An aspartate, its negative charge offered to any side chain that can reach it, marks a largely helical patch on the target, a FAS1 domain-containing protein. The binder set against this patch is a nanobody, with residues numbered sequentially along each chain and not by an antibody scheme. All structures here are computed, and every outcome comes from evaluating a modelled interface, not from measurement.

Target sequence: MPGIRTAKFAALLAGGVLALTLGACGDTVSSGRTGSPSTAEPTVPTAASAPEQPFGPACPAEAGRGGAGSDPVVTAASHIPQLSILVAAIGTAGLANTLDSAQAVTLFAPTDDAFAKLSEPELAALLADRDELARVVAYHVVPRRVAPTALAGAHPTLQGGDLVVTGAVDDFTVNGGAQVVCGDIGTANATVYLVDTLLVPPAR

Starting nanobody: QVQLQESGGGLVQPGGSLRLSCAASGDISGILLMGWYRQSPGKQRELVATIFSSGVTYHVYSVKGRFTISRENAKNAWYLQMNSLKPEDTGVYYCHANRLSGPQSWGQGTQVTVSS

This is the structural model for those sequences.
Amino acid sequence: MPGIRTAKFAALLAGGVLALTLGACGDTVSSGRTGSPSTAEPTVPTAASAPEQPFGPACPAEAGRGGAGSDPVVTAASHIPQLSILVAAIGTAGLANTLDSAQAVTLFAPTDDAFAKLSEPELAALLADRDELARVVAYHVVPRRVAPTALAGAHPTLQGGDLVVTGAVDDFTVNGGAQVVCGDIGTANATVYLVDTLLVPPAR
Amino acid sequence: QVQLQESGGGLVQPGGSLRLSCAASGDISGILLMGWYRQSPGKQRELVATIFSSGVTYHVYSVKGRFTISRENAKNAWYLQMNSLKPEDTGVYYCHANRLSGPQSWGQGTQVTVSS
Repeated sequence: MPGIRTAKFAALLAGGVLALTLGACGDTVSSGRTGSPSTAEPTVPTAASAPEQPFGPACPAEAGRGGAGSDPVVTAASHIPQLSILVAAIGTAGLANTLDSAQAVTLFAPTDDAFAKLSEPELAALLADRDELARVVAYHVVPRRVAPTALAGAHPTLQGGDLVVTGAVDDFTVNGGAQVVCGDIGTANATVYLVDTLLVPPAR
Repeated sequence: QVQLQESGGGLVQPGGSLRLSCAASGDISGILLMGWYRQSPGKQRELVATIFSSGVTYHVYSVKGRFTISRENAKNAWYLQMNSLKPEDTGVYYCHANRLSGPQSWGQGTQVTVSS
């Protein structure tokens, strides 16, 4: 049987088509590869902050005012009377300049009502121990901005321990016990979440 | 309820000094801290200095070394000694008291004006 004559092997065709798929001169398209993509720099999307409003049942009037957004975090907090104990505690711990100079932080700010859950001897003991006070304050600070859409989860703090946030949208709990009562307060270098309970760092 | 009354404001030239006083009356038990706040023209009210019931003090950076908060328990009074006053220190100064529970207390304010 002369099946061999089907050995017209399309092999004869092989040479012209493949090599010259250079005519695929898609190469022409390839040779259009002039210039490297110069935009390797990620464009940080401008945060759409215009309709941004703090959320929660206990937002202070000062948090919704335009002035807070132009001050660094501790300076902005000094305009909020409900944070008077926290601001004094940050200052006593020697952390005010550090936090105001930070590039980006998230502050979980215990309100004066949060401090009121401590007994007077407990609060006095904390304020008398500058090293422990600094450790406690640092536990309230995450060294990056955390938007509400990314707030749930574990967040390493300046103290080194994690904060664990549960919830979604406008209802968040920190470490299973501290409620966010006002969130997404914007400052020049920080996002602030007011909490109703002082956050206690893990035991040493 | 606590009532707070400020005194000692006035007009002073740059580099001058003033001493603000805050007198507390009413139910003064349980006051945890007292602060001085100021409101400059066109700005929000801001903390200036605090003193805790323990005696621990805090002064904001812009006044540290120039202003001194102190207390006199026998008179239920707190003071802000203001030295080396600058035009930027011009504003209404409010005495503030905070306790572990209940509402915060504010004075009505005393005007401090620093100008030539």

In the starting design, CDR3 hydrogen-bonds to that aspartate, the target's D112, while CDR1 and CDR2 lie against the helix bearing the target's I85 and A88. The nanobody's framework joins in, with R45 and L47 making backbone hydrogen bonds to target residues H79 and S78. Substitutions are always in the nanobody, and each mutant is compared with the running best, initially this design.

We begin with V56->F in CDR2, where the valine only grazes the target's T92 and L127. The V56->F variant is predicted to bind the target worse. It has no reliable docked position, perhaps because an aromatic ring needs more room than this edge of the interface allows.

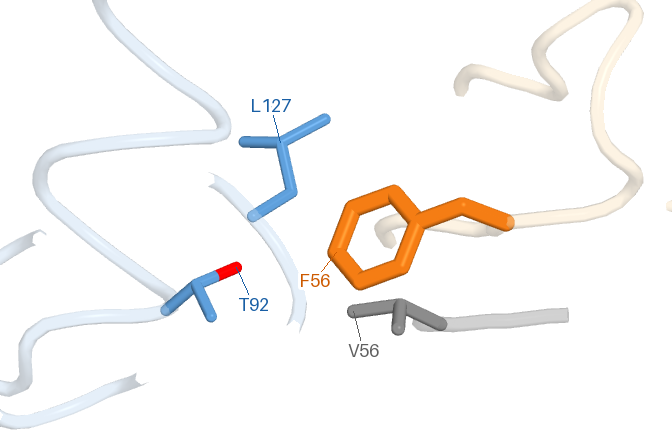
V56->F beside target residues T92 and L127, with the old side chain in gray, the new one in orange and the target's residues in blue. Dashes in these pictures mark polar contacts in a single prediction; the text goes by what most predictions agree on, which may be fewer bonds.

S101->E puts a negative charge in CDR3, replacing a serine that has no consistent contact with the target. For S101->E, predicted binding is lower. The complex becomes uncertain, and the contacts do not explain why.

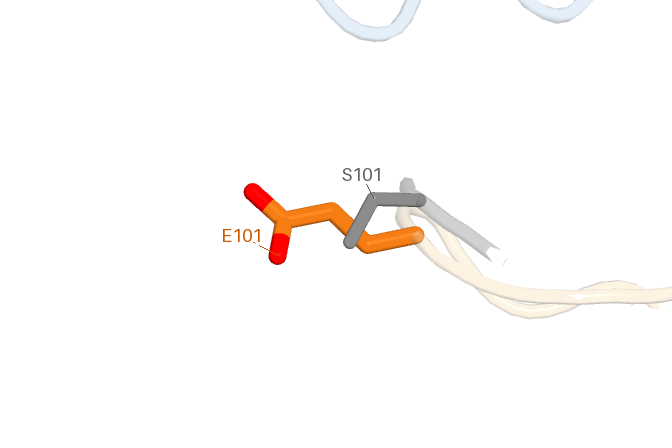
S101->E, with no target residue near enough to draw.

Next door, L100->A shortens a CDR3 leucine that rests on the target's A116 and E120. With L100->A, modelled binding comes out weaker than for the running best. No dependable binding arrangement emerges. Alanine's methyl group probably cannot cover the surface that leucine buries.

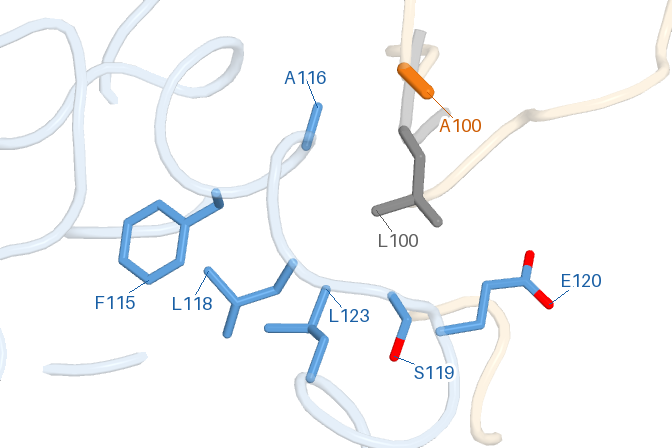
L100->A near target residues F115, A116, E120 and L123.

Y58->R replaces a CDR2 tyrosine that lies across the target's V87, A88 and G91. In silico, this variant's affinity declines relative to the running best. Its placement is unresolved, and a long, charged side chain may be a poor match for these small, uncharged residues.

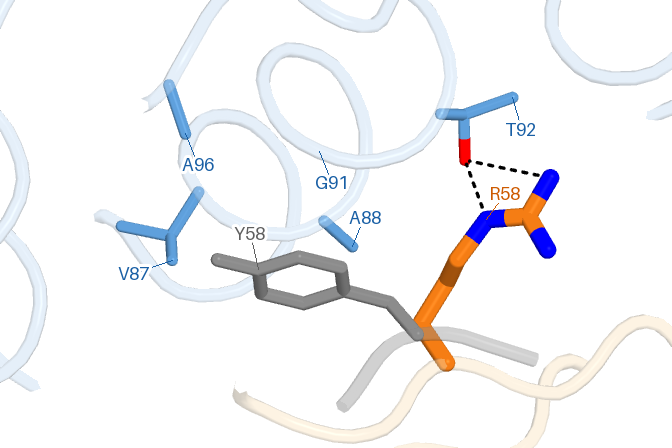
Y58->R facing target residues V87, A88, G91 and T92.

Y58->F keeps the ring that covers the same residues and removes only its hydroxyl. This variant is expected to bind the target worse, and it cannot be docked with confidence. Some polar character may matter here, although the tyrosine shows no hydrogen bond to the target.

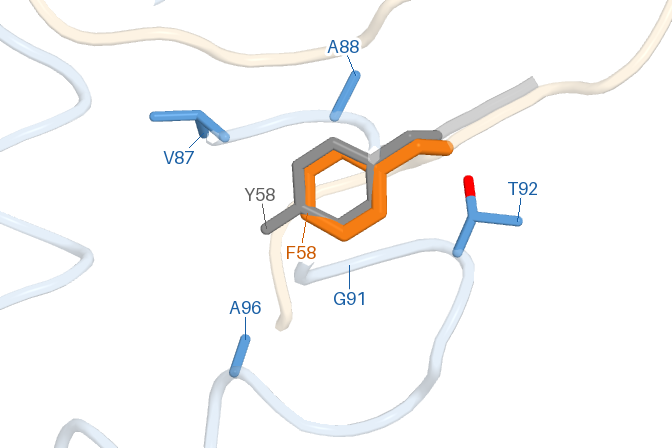
Y58->F against target residues V87, A88, G91 and T92.

In CDR1, L33->F enlarges a leucine that touches the target's I85. For L33->F, computed binding is lower. The model finds no convincing fit, suggesting that a rigid ring sits less easily against this helix than leucine does.

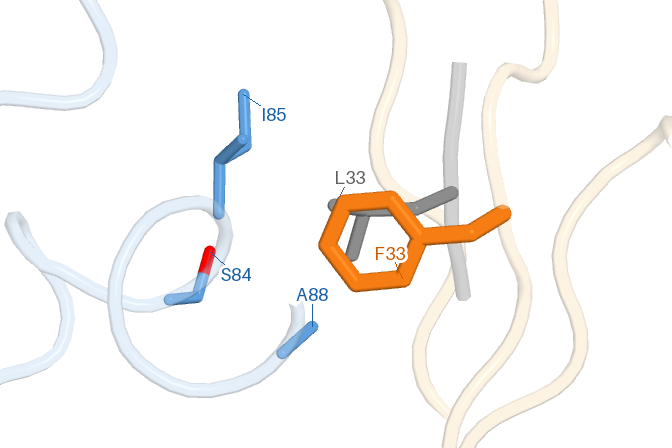
L33->F alongside target residues S84, I85 and A88.

F52->Y adds a hydroxyl to the CDR2 ring that contacts the target's A88 and L127. With F52->Y, predicted binding comes out weaker than for the running best. The binding mode is left in doubt. Both partners are nonpolar, so the hydroxyl might have to shed water without gaining a hydrogen bond.

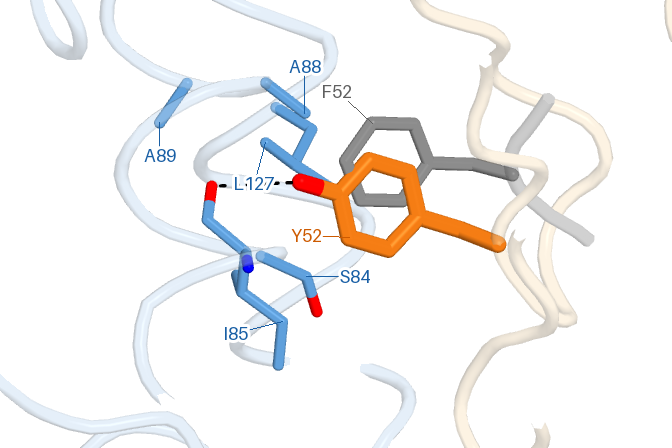
F52->Y among target residues I85, A88, A89 and L127.

T57->I makes a CDR2 position more hydrophobic, where threonine just brushes the target's T92. In silico, affinity falls below that of the running best. There is no trustworthy model of the complex, and so faint an original contact offers little explanation.

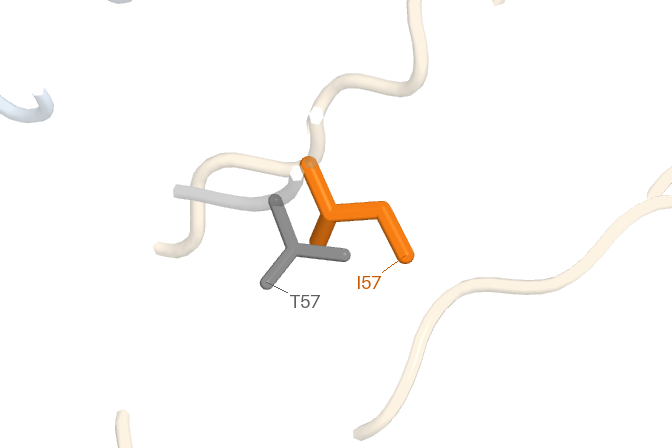
T57->I, with no target residue within drawing range.

Y58->N exchanges the ring over the target's V87, A88 and G91 for a short amide. The Y58->N variant is predicted to bind the target better. The asparagine hydrogen-bonds to the backbone of A88 and T92 and to the T92 side chain, while nestling against G91 and T92. Elsewhere, the nanobody's L33 gains contact with the target's S84 and A88, and its N98 with I85.

An amide both donates and accepts hydrogen bonds, and this one is probably short enough to engage the helix closely, which tyrosine, phenylalanine and arginine may be too large to do. This mutant becomes the running best.

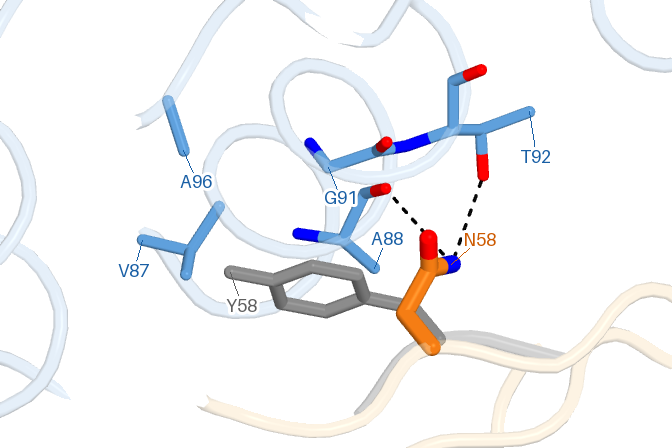
Y58->N next to target residues V87, A88, G91 and T92.

A substitution can behave differently in a new background, and S101->E now returns alongside N58. The serine still has no lasting partner on the target. For S101->E, predicted binding is again lower, with no settled complex. Repulsion from the target's acidic D112 or E120 is conceivable, but no contact demonstrates it.

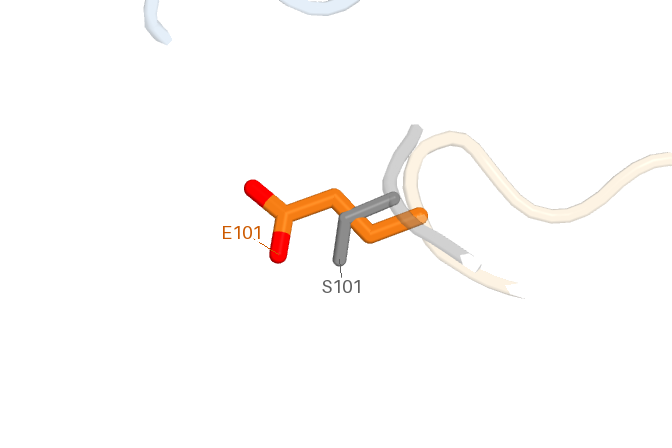
S101->E in the N58 background, with no target residue close enough to show.

L32->I moves the branch point of a CDR1 side chain that touches the target's I85 and L123. With L32->I, modelled binding comes out stronger than for the running best. Isoleucine retains only the I85 contact, and the nanobody's N58 stops packing against T92 while keeping its hydrogen bonds. These losses do not explain the gain, though branching nearer the backbone may steady the loop. I32 is carried forward with N58.

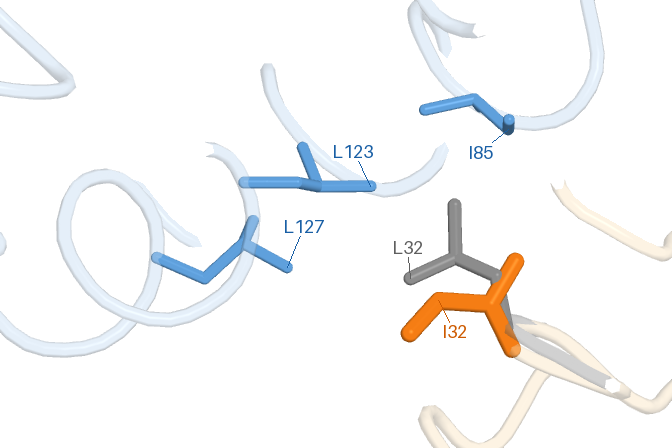
L32->I near target residues I85, L123 and L127.

Q104->K changes a CDR3 glutamine that hydrogen-bonds to the target's D112 and to the backbone of its P81. In silico, this variant's affinity improves over the running best. Lysine lies against D112 and forms a salt bridge with it. The hydrogen bond to P81 goes, as does a contact between the nanobody's Y37 and that proline, but pairing opposite charges apparently more than compensates. K104 joins I32 and N58 in the running best.

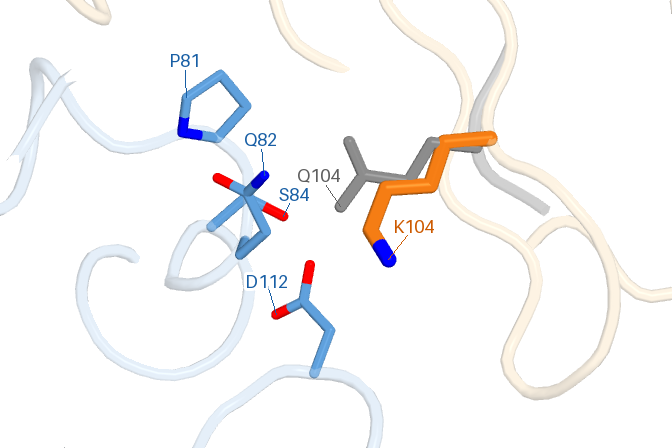
Q104->K with target residues P81, Q82, S84 and D112.

Also in CDR3, N98->L replaces an asparagine that hydrogen-bonds to the target's S84 and D112 and leans on I85. The N98->L variant is expected to bind the target worse. Leucine touches I85 and D112, but its side chain cannot hydrogen-bond. Other nanobody contacts shift: Y37 regains P81 and N58 packs against A88, while L33 loses A88 and Q44 loses H79. The likely cost is covering polar target groups without giving them a partner, and N98 stays.

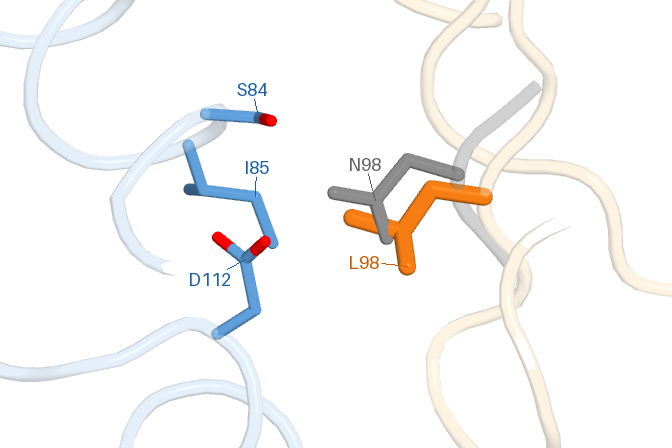
N98->L facing target residues S84, I85 and D112.

T50->R puts a long, positive side chain in CDR2, where threonine sits against the target's A88. For T50->R, predicted binding is far lower, and no credible bound arrangement is found. The nanobody's L33, F52 and N58 also converge on A88, so arginine probably has neither room nor a nearby acid to pair with.

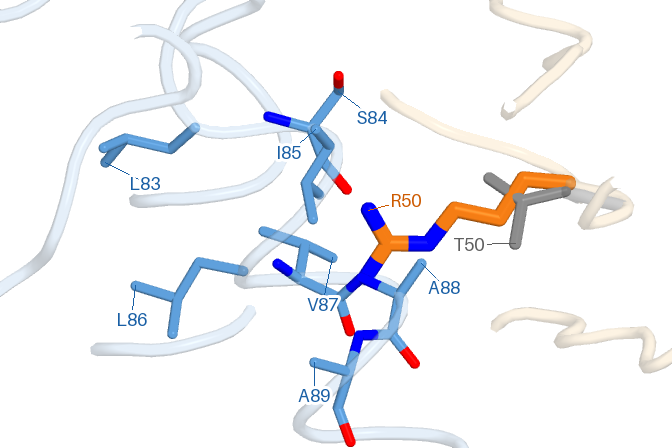
T50->R laid onto the earlier design's pose, near target residues S84, I85, V87 and A88.

N58->F restores a ring where asparagine contacts the target's G91 and hydrogen-bonds to A88 and T92. With N58->F, computed binding comes out far weaker than for the running best. Phenylalanine rests on A88 and G91, but the hydrogen bonds are gone. Together with the earlier mutants at this position, that suggests well-placed polar groups are worth more here than nonpolar coverage.

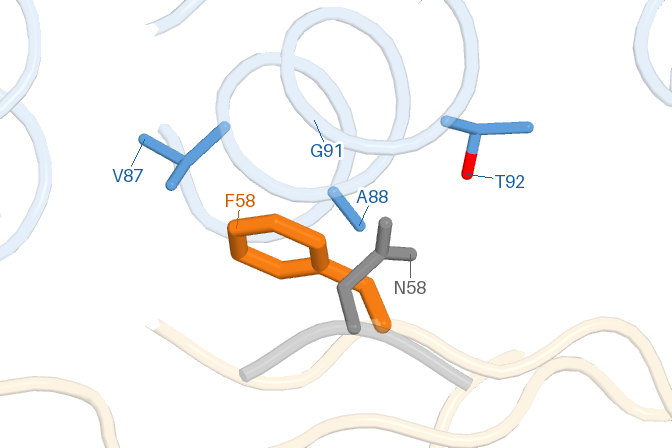
N58->F over target residues V87, A88, G91 and T92.

The best design overall is L32->I/Y58->N/Q104->K. Its interface is modelled with confidence, and it is predicted to bind far better than the starting nanobody.

Final sequence: QVQLQESGGGLVQPGGSLRLSCAASGDISGIILMGWYRQSPGKQRELVATIFSSGVTNHVYSVKGRFTISRENAKNAWYLQMNSLKPEDTGVYYCHANRLSGPKSWGQGTQVTVSS

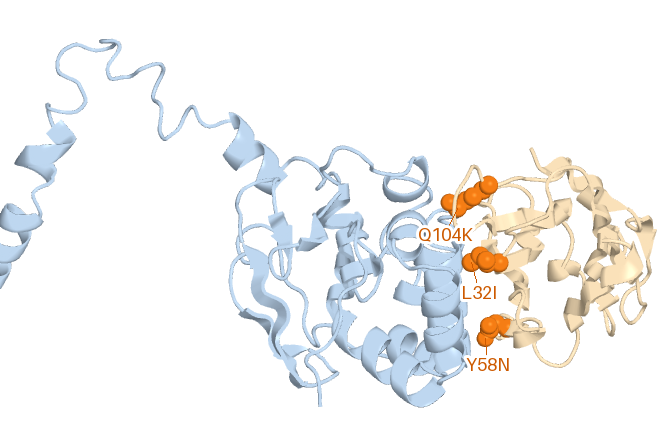
The whole final complex, with the target in pale blue, the nanobody in pale orange and the side chains that differ from the start as orange spheres.

Against this target, the predictions favor a snug, mostly nonpolar center with polar anchors on either side. The target's I85 and A88 are covered by the binder's I32, L33, a compact T50 and an unhydroxylated F52. Binder position 100 does better with leucine than alanine, reaching the target's F115, A116, E120 and L123 in the final model. Framework residues Q44, R45, L47 and W106 hold the target's S78, H79 and P81, though no substitution tests them.

For the anchors, the predictions favor a short amide at binder position 58 to hydrogen-bond with the target's A88 and T92, another at 98 for S84 and D112, and a lysine at 104 to pair with D112. They disfavor swapping those amides for hydrophobic groups, putting arginine at 50 or 58, adding bulk at 33, 56 or 57, and placing glutamate at 101.